# Redesigning an antibody Fv against a Rhizoctonia solani protein

The target is a DRBM domain-containing protein from Rhizoctonia solani.

Target sequence: MAFSANPNDFVMRLNNMLQAQGRLADLSWRETNTAVIGPAHGPEWTIAALINGQEYGWGTHRTKQGARHEAARMTLRNLEMIDMVDE

Starting Fv, with each chain numbered sequentially from its first residue: VH: EVQLVESGGGVVQPGRSLRLSCAASGFTFSKYVMHWVRQAPGKGLEWVAVINKDGTYAYYADSVKGRFTISRDNSKSTLYLQMNNLRAEDTAVYYCARGRYSDRRGSKGIGRSLKYWGQGTLVTVSS VL: QSVLTQPPSVSAAPGQKVTISCSGSSSLSENALISWYQQLPGTAPKLLIYDNNKRRSGIPDRFSGSKSGTSATLGITGLQTGDEADYYCGTLIPSTITYVFGGGTKLTVL

In silico complex, binder last:
Amino acid sequence: MAFSANPNDFVMRLNNMLQAQGRLADLSWRETNTAVIGPAHGPEWTIAALINGQEYGWGTHRTKQGARHEAARMTLRNLEMIDMVDE
Amino acid sequence: EVQLVESGGGVVQPGRSLRLSCAASGFTFSKYVMHWVRQAPGKGLEWVAVINKDGTYAYYADSVKGRFTISRDNSKSTLYLQMNNLRAEDTAVYYCARGRYSDRRGSKGIGRSLKYWGQGTLVTVSS
Amino acid sequence: QSVLTQPPSVSAAPGQKVTISCSGSSSLSENALISWYQQLPGTAPKLLIYDNNKRRSGIPDRFSGSKSGTSATLGITGLQTGDEADYYCGTLIPSTITYVFGGGTKLTVL
Repeated sequence: MAFSANPNDFVMRLNNMLQAQGRLADLSWRETNTAVIGPAHGPEWTIAALINGQEYGWGTHRTKQGARHEAARMTLRNLEMIDMVDE
Repeated sequence: EVQLVESGGGVVQPGRSLRLSCAASGFTFSKYVMHWVRQAPGKGLEWVAVINKDGTYAYYADSVKGRFTISRDNSKSTLYLQMNNLRAEDTAVYYCARGRYSDRRGSKGIGRSLKYWGQGTLVTVSS
Repeated sequence: QSVLTQPPSVSAAPGQKVTISCSGSSSLSENALISWYQQLPGTAPKLLIYDNNKRRSGIPDRFSGSKSGTSATLGITGLQTGDEADYYCGTLIPSTITYVFGGGTKLTVL
């Protein structure tokens, strides 16, 4: 599979960042398909990214891929707030 | 050596504003996420706020949201807390703190602990 | 409603052992990482233990930490009068980027 350089592929960016840190094996996803909201809406997906079993980010979208994308974006932002280099 | 020195505390009336400063030295300030923590007299520790390295994201305790603003000036190695609409319950010693950083095998450690603390500055809100 | 609950006080005699508990609410992840802080009278808090059971450099091994599920414990052996302080547990909630402390435990060395 060819490597993508798309900066908006947040799932790929999260995978790459964790792999470079030796932490990719710590990443897992929790997926939930939630109830229909109103007659014009289908089911929604809520996906959470967990690192070492702790939730770092989540997303809700009508598709699984969209929900994972939003979860990855939040997780990248929150890792910036949390992960720091100790001198 | 890492040093954090808070200043700007004092006595103010309810509804007024006050700005705290934290002067940092002994480390590259712009590489670290920074926190404010407070402690009311005779009470426990209460986390107040955190700001990322370049100042673009900040998070707050619910008790101060909308009234307090954390900011930083990396060129001056200084952290700030702007406190507006002060209330009696904001009376506390205010500490700045630097988080613990990840180990050398990659960014595995997170700011899960507050490694370095200043001495604190007292804010008293009373009429 | 407190995410982390500690007893208000504990006491023991010099040379004895004491434990201080920190109980996580049901909302706390079982994988949360707990830190412990010592606050001597009139001073800023000092980090003792991080990541549940890792001592900061320079902290004597008579201080120890452990965790089972959402319950964490600070153990102090060989108590000294200089250990008389307030002790706090703390943890980061990564999804909301909030830090929480327990209510604190006052240790009295009789």

Every structure and binding outcome here comes from prediction, and nothing has been measured.

## Trial 1: heavy-chain S107T/I110A and light-chain S29M

If heavy-chain S107T/I110A and light-chain S29M are applied to the starting design, predicted binding goes up. In CDR-H3, T107 packs against target R23, where serine only grazed Q21. Heavy-chain A110 trades isoleucine's packing on target I82 for a backbone hydrogen bond to the same residue. Light-chain M29 gives up serine's hydrogen bond to target G53.

Elsewhere, heavy-chain R112 gains a hydrogen bond to target Q54 and a salt bridge to D83, and heavy-chain D54 no longer crowds the like-charged target E80. No single change can take the credit. All three carry forward in the current lead.

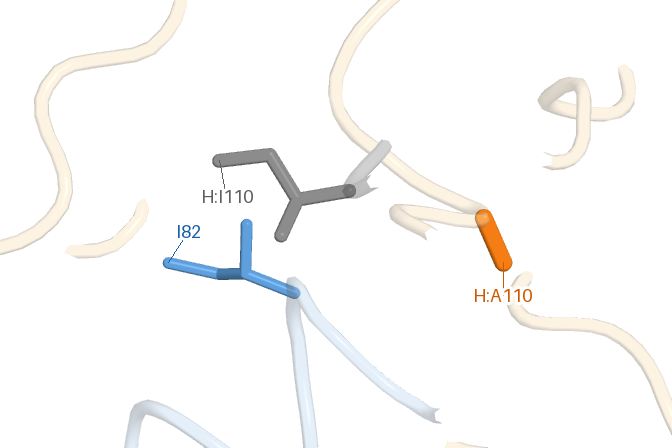
Heavy-chain I110A beside target I82, with the old binder laid onto the new pose; in close-ups the old side chain is gray, the new one orange and target residues blue. Dashes in these pictures mark polar contacts in a single prediction; only those that persist from model to model count as bonds in the text.

## Trial 2: heavy-chain N52V

With heavy-chain N52V, predicted binding weakens sharply. The CDR-H2 asparagine packs against M81 on the target's helix, and in the starting design it also hydrogen-bonds to neighboring E80. The valine variant yields no reliable bound structure, so its contacts are unknown. The site may need a compact polar side chain. The change is dropped.

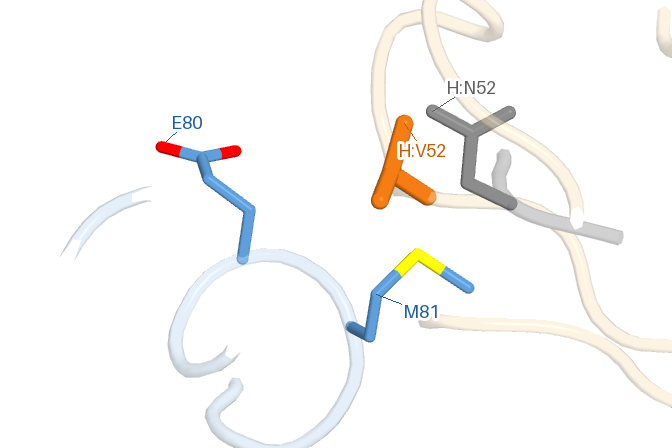
Heavy-chain N52V near target E80 and M81.

## Trial 3: heavy-chain G99L

Looking at heavy-chain G99L, the predicted binding verdict is favorable. Glycine at this CDR-H3 position makes no lasting contact, while leucine brushes target M81 and I82. Heavy-chain N52 also regains its hydrogen bond to target E80, and heavy-chain K31 and Y32 pack against target E87 and M84, respectively. Since leucine's own contact is light, it may help partly by steadying the surrounding loops. L99 joins the current lead.

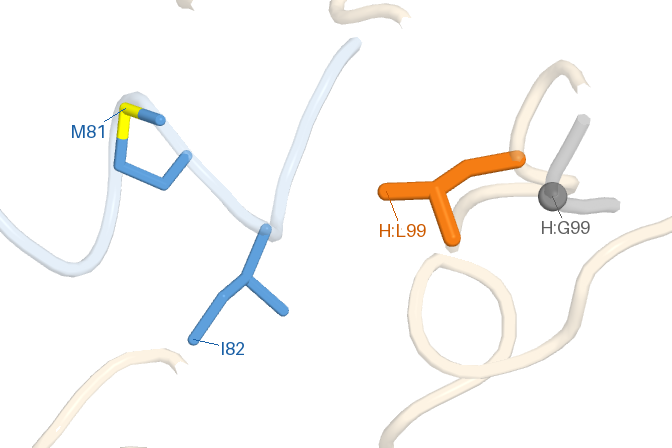
Heavy-chain G99L with target M81 and I82.

## Trial 4: heavy-chain Y57N/Y59I and light-chain N31L

When heavy-chain Y57N/Y59I and light-chain N31L enter the current lead, predicted binding declines steeply. Heavy-chain position 57 moves from packing on target R77 to packing on M81. Heavy-chain I59 loses tyrosine's hydrogen bonds to target R77 and N78 and only skims M81. Light-chain L31 lies against target G53 and Q54, but its hydrocarbon side chain cannot keep asparagine's hydrogen bond to the G53 backbone.

Heavy-chain K31 also leaves target E87. These losses can't be weighed separately, and the set is discarded.

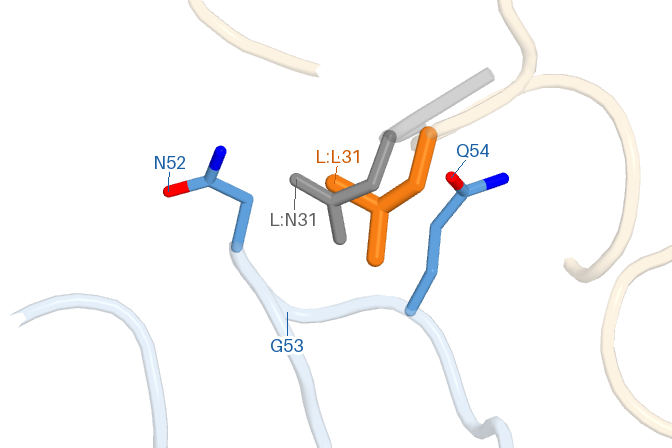
Light-chain N31L with target N52, G53 and Q54.

## Trial 5: heavy-chain Y32K

The heavy-chain Y32K variant's engagement with the target likely remains steady. In CDR-H1, tyrosine's packing on target M84 gives way to a lysine salt bridge with D86, and heavy-chain S102 adds a backbone hydrogen bond to that aspartate. Pairing charges on the target's tail, where water probably competes, may only offset the lost packing. Y32 stays.

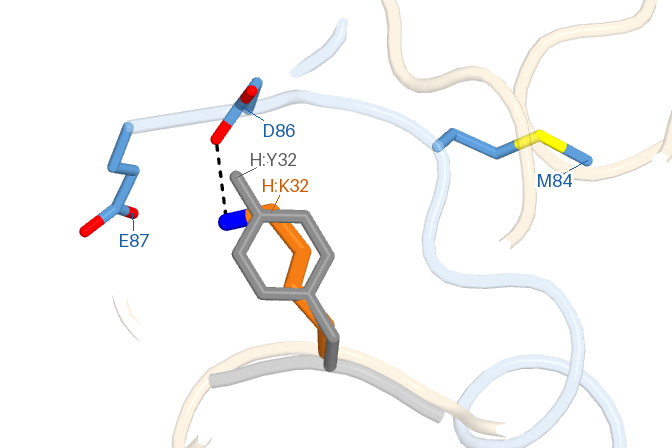
Heavy-chain Y32K with target M84, D86 and E87.

## Trial 6: heavy-chain Y57L/S102T and light-chain I97V

Following heavy-chain Y57L/S102T and light-chain I97V, the complex is predicted to be more stable. Heavy-chain L57 keeps tyrosine's contact with target R77 and extends it to E80 and M81. Leucine plausibly suits this helix face, where methionine and the carbon stems of charged residues offer a nonpolar surface.

Heavy-chain T102 grazes target M84 just as serine did. Light-chain V97 holds on to target N78 and M81 but loses I82. L57 is the most visible gain, though it isn't tested alone, and all three changes enter the current lead.

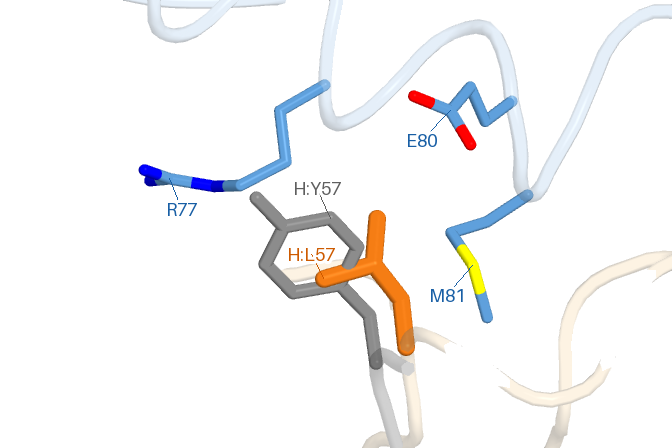
Heavy-chain Y57L with target R77, E80 and M81.

## Trial 7: heavy-chain N52Y/L57F and light-chain N31D

If heavy-chain N52Y/L57F and light-chain N31D are applied, predicted binding drops a long way. Heavy-chain Y52 still hydrogen-bonds to target E80 and packs on M81, but F57 retreats to R77 alone. Two neighboring rings may be too bulky here.

Light-chain D31 touches target N52 in place of G53, losing the hydrogen bond to the G53 backbone. Unlike asparagine, a charged aspartate has no side-chain hydrogen to donate. Heavy-chain T102 gains a backbone hydrogen bond to target D86, but the set is not kept.

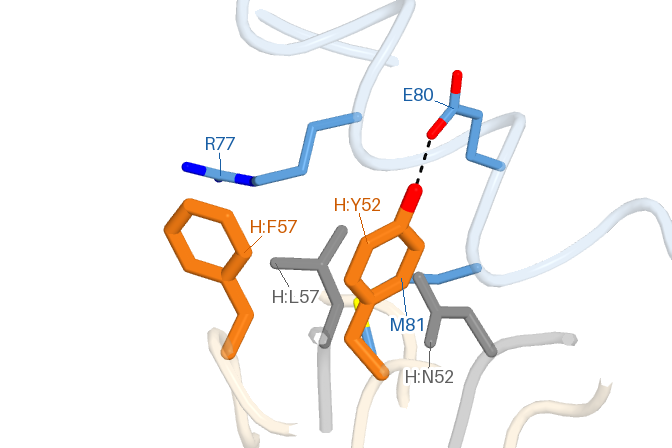
Heavy-chain N52Y/L57F with target R77, E80 and M81.

## Trial 8: heavy-chain A110I

With heavy-chain A110I, predicted binding holds steady. By now the alanine only brushes target I82, D83 and M84, and the restored isoleucine only brushes D83. Side-chain size seems to matter little at this spot in the current lead, which keeps A110.

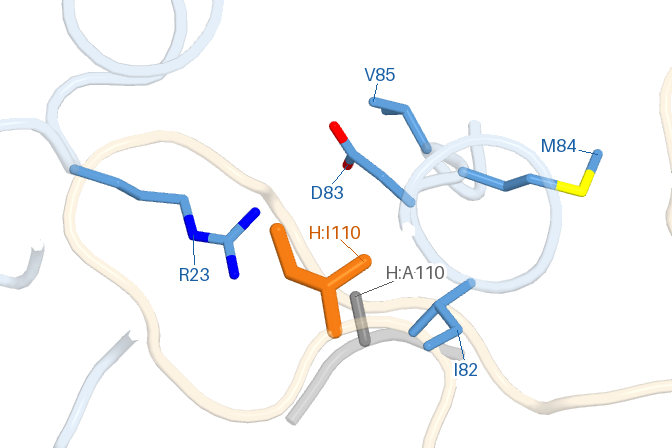
Heavy-chain A110I with target R23 and the stretch from I82 to V85.

## Trial 9: heavy-chain D54S

Looking at heavy-chain D54S, the predicted verdict is neutral. Neither aspartate nor serine makes a consistent target contact from this CDR-H2 position, so removing the charge appears to alter little. D54 remains.

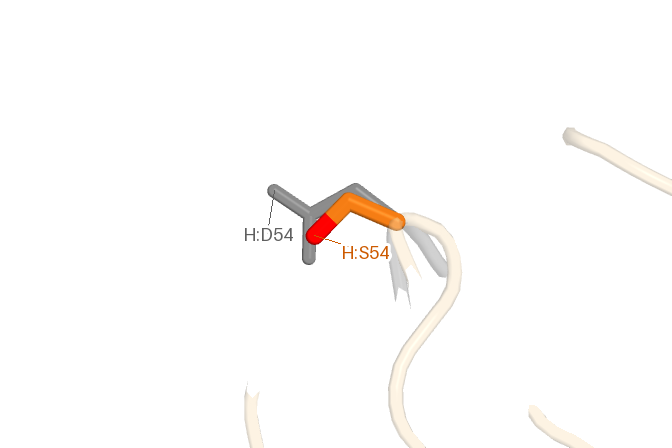
Heavy-chain D54S, with no target residue close enough to be drawn.

## Trial 10: heavy-chain L99M

When heavy-chain L99M is introduced, predicted binding is about the same. Methionine loses leucine's faint contact with target M81 and I82, while heavy-chain R112 forms a salt bridge to target D83. This fits the idea that a hydrophobic residue at 99 helps by supporting the loop more than by touching the target. The current lead retains L99.

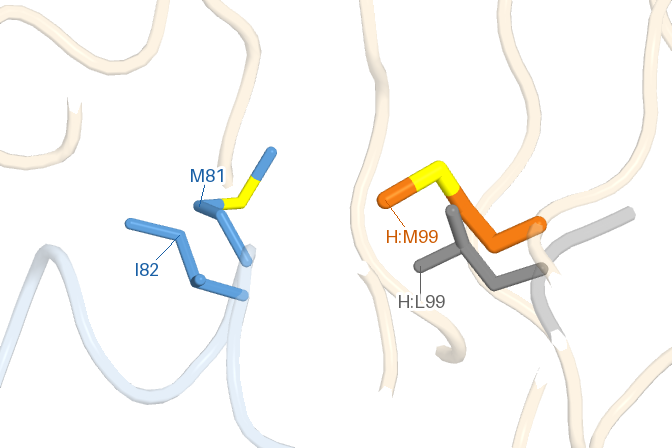
Heavy-chain L99M with target M81 and I82.

## Trial 11: heavy-chain Y101T/K108G/R112N

The heavy-chain Y101T/K108G/R112N variant likely engages the target about as well as the current lead. Within CDR-H3, T101 swaps tyrosine's packing on target M84 for packing and a hydrogen bond at D86. G108 skims target R23, as lysine did. N112 loses arginine's hydrogen bonds to target Q54 and Y56. Either those bonds are dispensable or the other changes compensate. None of the three is carried forward.

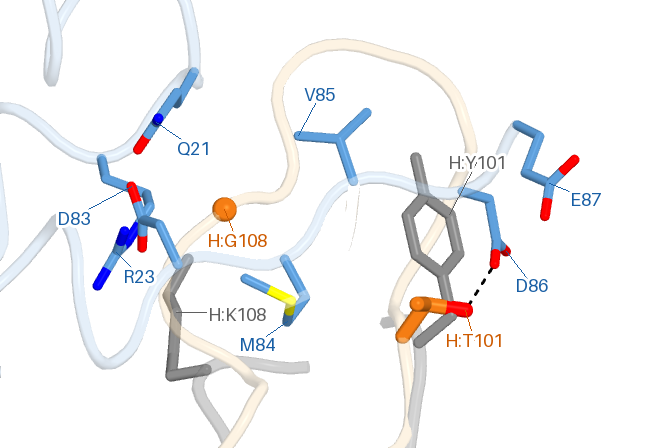
Heavy-chain Y101T/K108G with target Q21, R23 and the stretch from D83 to E87.

## Trial 12: heavy-chain N52L and light-chain L92Y/P94Y

Following heavy-chain N52L and light-chain L92Y/P94Y, the complex is predicted to be far less stable, and no trustworthy pose emerges. In the current lead, heavy-chain N52 hydrogen-bonds to target E80 and light-chain L92 packs on target I82. Light-chain P94 rests on the target's strand at Q54 and Y56, with its backbone hydrogen-bonded to N78.

Leucine at heavy-chain 52 removes the amide, as valine did, and two tyrosines may overcrowd CDR-L3. Without a pose, these remain guesses. The set is rejected.

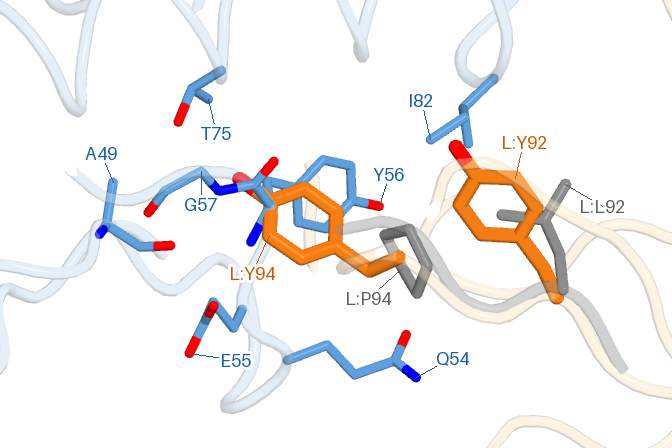
Light-chain L92Y/P94Y laid onto the earlier design's pose, near target residues including Q54, E55, Y56 and I82.

## Trial 13: heavy-chain Y32H

If heavy-chain Y32H is applied, predicted binding stays flat. Histidine packs against target M84 just as tyrosine does, so a smaller ring seems sufficient. With lysine also tolerated, the position looks permissive. Y32 is retained.

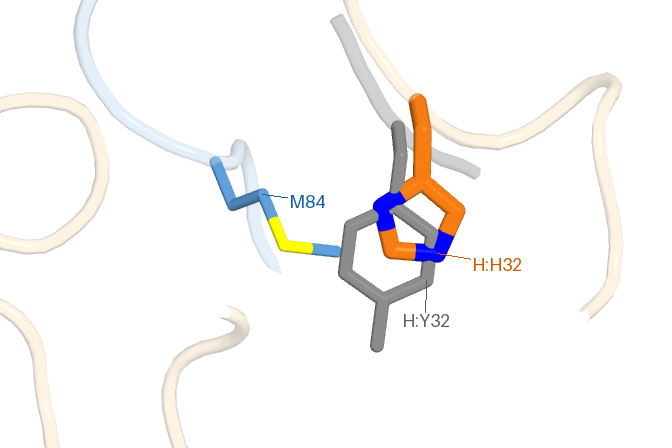
Heavy-chain Y32H with target M84.

## Trial 14: heavy-chain A110I/R112S and light-chain P94V

With heavy-chain A110I/R112S and light-chain P94V, predicted binding weakens greatly. Heavy-chain S112 loses arginine's hydrogen bonds to target Q54 and Y56 and just grazes I82. Heavy-chain I110 moves over to pack on target Y56, with its backbone bonded to Q54. Light-chain V94 keeps target Y56 and the backbone bond to N78, but exchanges Q54 for I82.

A110I was neutral alone, and R112 was replaced without net cost in trial 11. Suspicion therefore falls on losing proline, whose ring may hold CDR-L3 in shape, though the combination could also be responsible. The current lead stands.

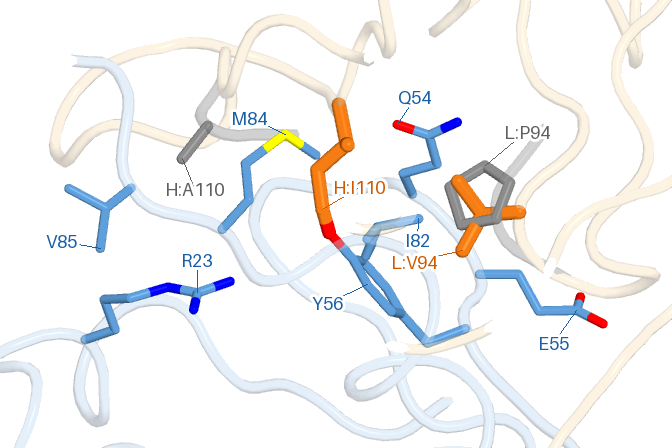
Light-chain P94V and heavy-chain A110I with target residues including Q54, Y56 and I82.

## Trial 15: heavy-chain I51T/L99Q and light-chain P94K

Looking at heavy-chain I51T/L99Q and light-chain P94K, the predicted verdict is unfavorable. Heavy-chain T51 brushes target M81 as isoleucine did, and Q99 hydrogen-bonds to that methionine's backbone. Light-chain K94 keeps the bond to target N78 but replaces packing on Q54 and Y56 with a salt bridge and hydrogen bond to E55.

The binder also shifts position. Heavy-chain T102, R104 and R105 gain contacts with target I82, R23 and D26, respectively, while heavy-chain L57 and Y59 let go of target R77, and Y59 of N78 too. The new contacts apparently don't repay the lost fit, and the changes are dropped.

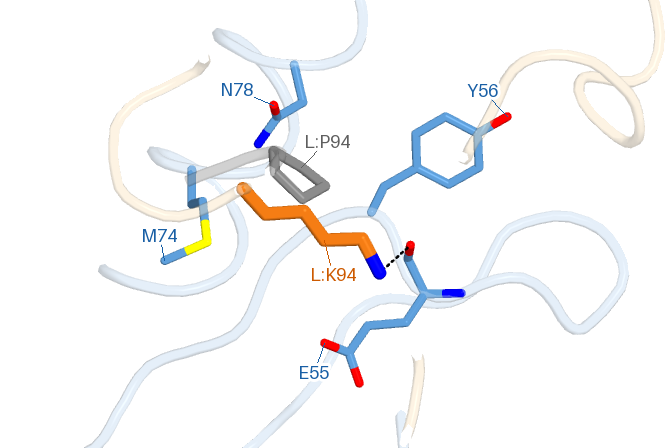
Light-chain P94K with target E55, Y56, M74 and N78, the old binder laid onto the new pose.

## Trial 16: heavy-chain Y59N

When heavy-chain Y59N is introduced, predicted binding improves. Tyrosine hydrogen-bonds to target R77 and N78 and packs on M81, whereas asparagine merely brushes M81. The one gain is that light-chain V97 now packs on target I82.

The contacts don't readily explain this result, although removing the ring might let the helix settle closer to CDR-L3. It also suggests that losing tyrosine's hydrogen bonds was not by itself the problem in trial 4. N59 joins the current lead.

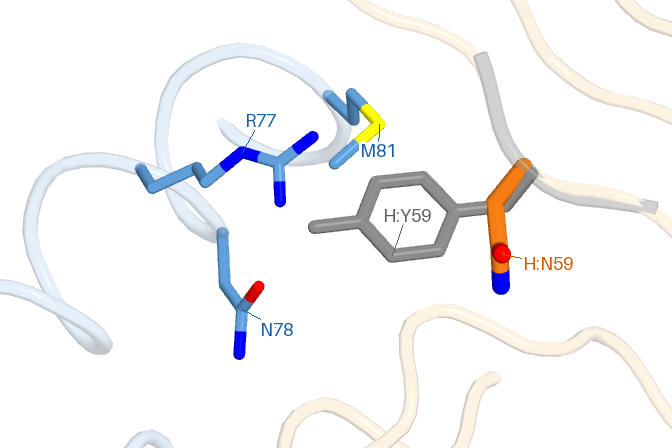
Heavy-chain Y59N with target R77, N78 and M81.

## Trial 17: heavy-chain V33W

The heavy-chain V33W variant's engagement with the target likely fades markedly. Tryptophan keeps valine's packing on target M81 and M84 and adds I82, while heavy-chain Y32 and R98 gain polar contacts with target D86. However, heavy-chain N52 loses both its hydrogen bond to target E80 and its packing on E80 and M81. The large ring probably wedges CDR-H2 away from the helix. V33 stays.

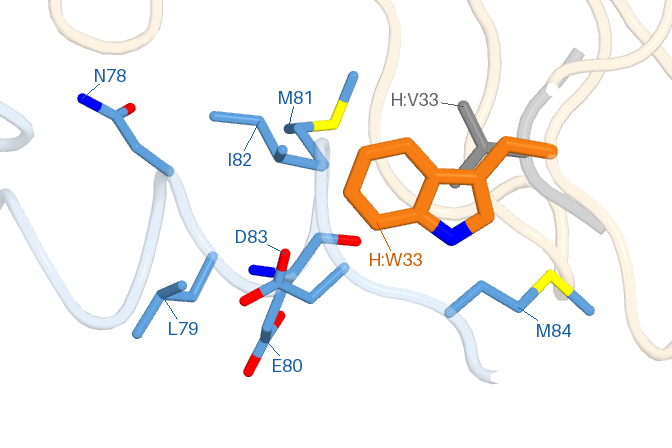
Heavy-chain V33W with the target stretch from N78 to M84.

## Trial 18: heavy-chain D54S

Following heavy-chain D54S, the complex is predicted to be about equally stable. This time the aspartate sits near target E80, and serine removes that pairing of negative charges without adding a contact. Any repulsion appears too weak to matter, so D54 stays.

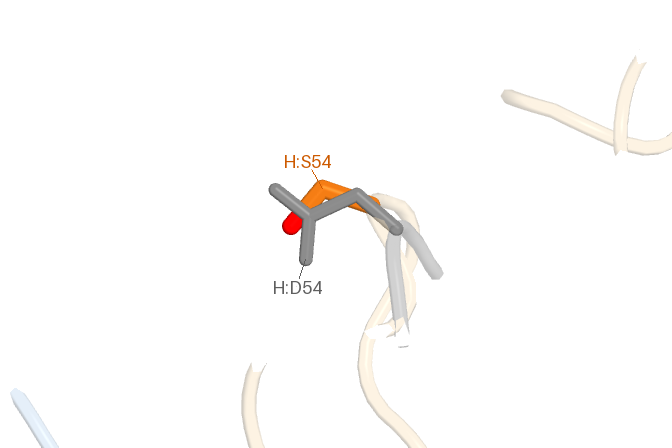
Heavy-chain D54S, with no target residue near enough to show.

## The final design

The best design overall is the one from trial 16, carrying heavy-chain Y57L/Y59N/G99L/S102T/S107T/I110A and light-chain S29M/I97V. It is predicted to bind far better than the starting Fv, and its interface is modelled with confidence.

Final sequence: VH: EVQLVESGGGVVQPGRSLRLSCAASGFTFSKYVMHWVRQAPGKGLEWVAVINKDGTLANYADSVKGRFTISRDNSKSTLYLQMNNLRAEDTAVYYCARLRYTDRRGTKGAGRSLKYWGQGTLVTVSS VL: QSVLTQPPSVSAAPGQKVTISCSGSSSLMENALISWYQQLPGTAPKLLIYDNNKRRSGIPDRFSGSKSGTSATLGITGLQTGDEADYYCGTLIPSTVTYVFGGGTKLTVL

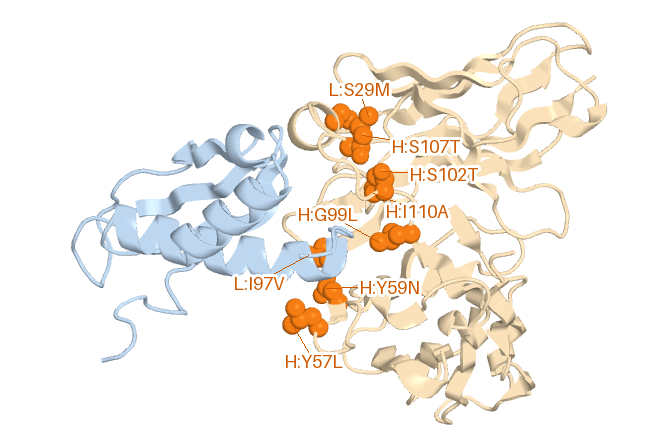
The final complex, with the target pale blue, the binder pale orange and side chains that differ from the start as orange spheres.

## What this target wants from a binder

The predictions favor modestly sized hydrophobic side chains around the target's R77 to I82 helix segment, centered on M81. Heavy-chain V33, V50 and L57 and light-chain L92 and V97 supply them. At heavy-chain 99, near target M84, leucine or methionine is preferred to glycine, and at heavy-chain 59 asparagine does better than tyrosine.

They also favor asparagine at heavy-chain 52, hydrogen-bonded to target E80. Every variant replacing it fares far worse, though only valine was tested alone. Along the target's G53 to Y56 stretch, keep light-chain N31 for its bond to G53, P94 for packing on Q54 and Y56, and S95 for backbone pairing with E55. The case for N31 and P94 rests on combined changes, and S95 was never varied.

Heavy-chain 32, 54 and 110 tolerate the alternatives tried singly, and extra polar contacts with target D86 bring no evident gain. Above all, the predictions argue against bulk at heavy-chain 33 and against changes that separate heavy-chain N52 from the target's helix, even when they add contacts elsewhere.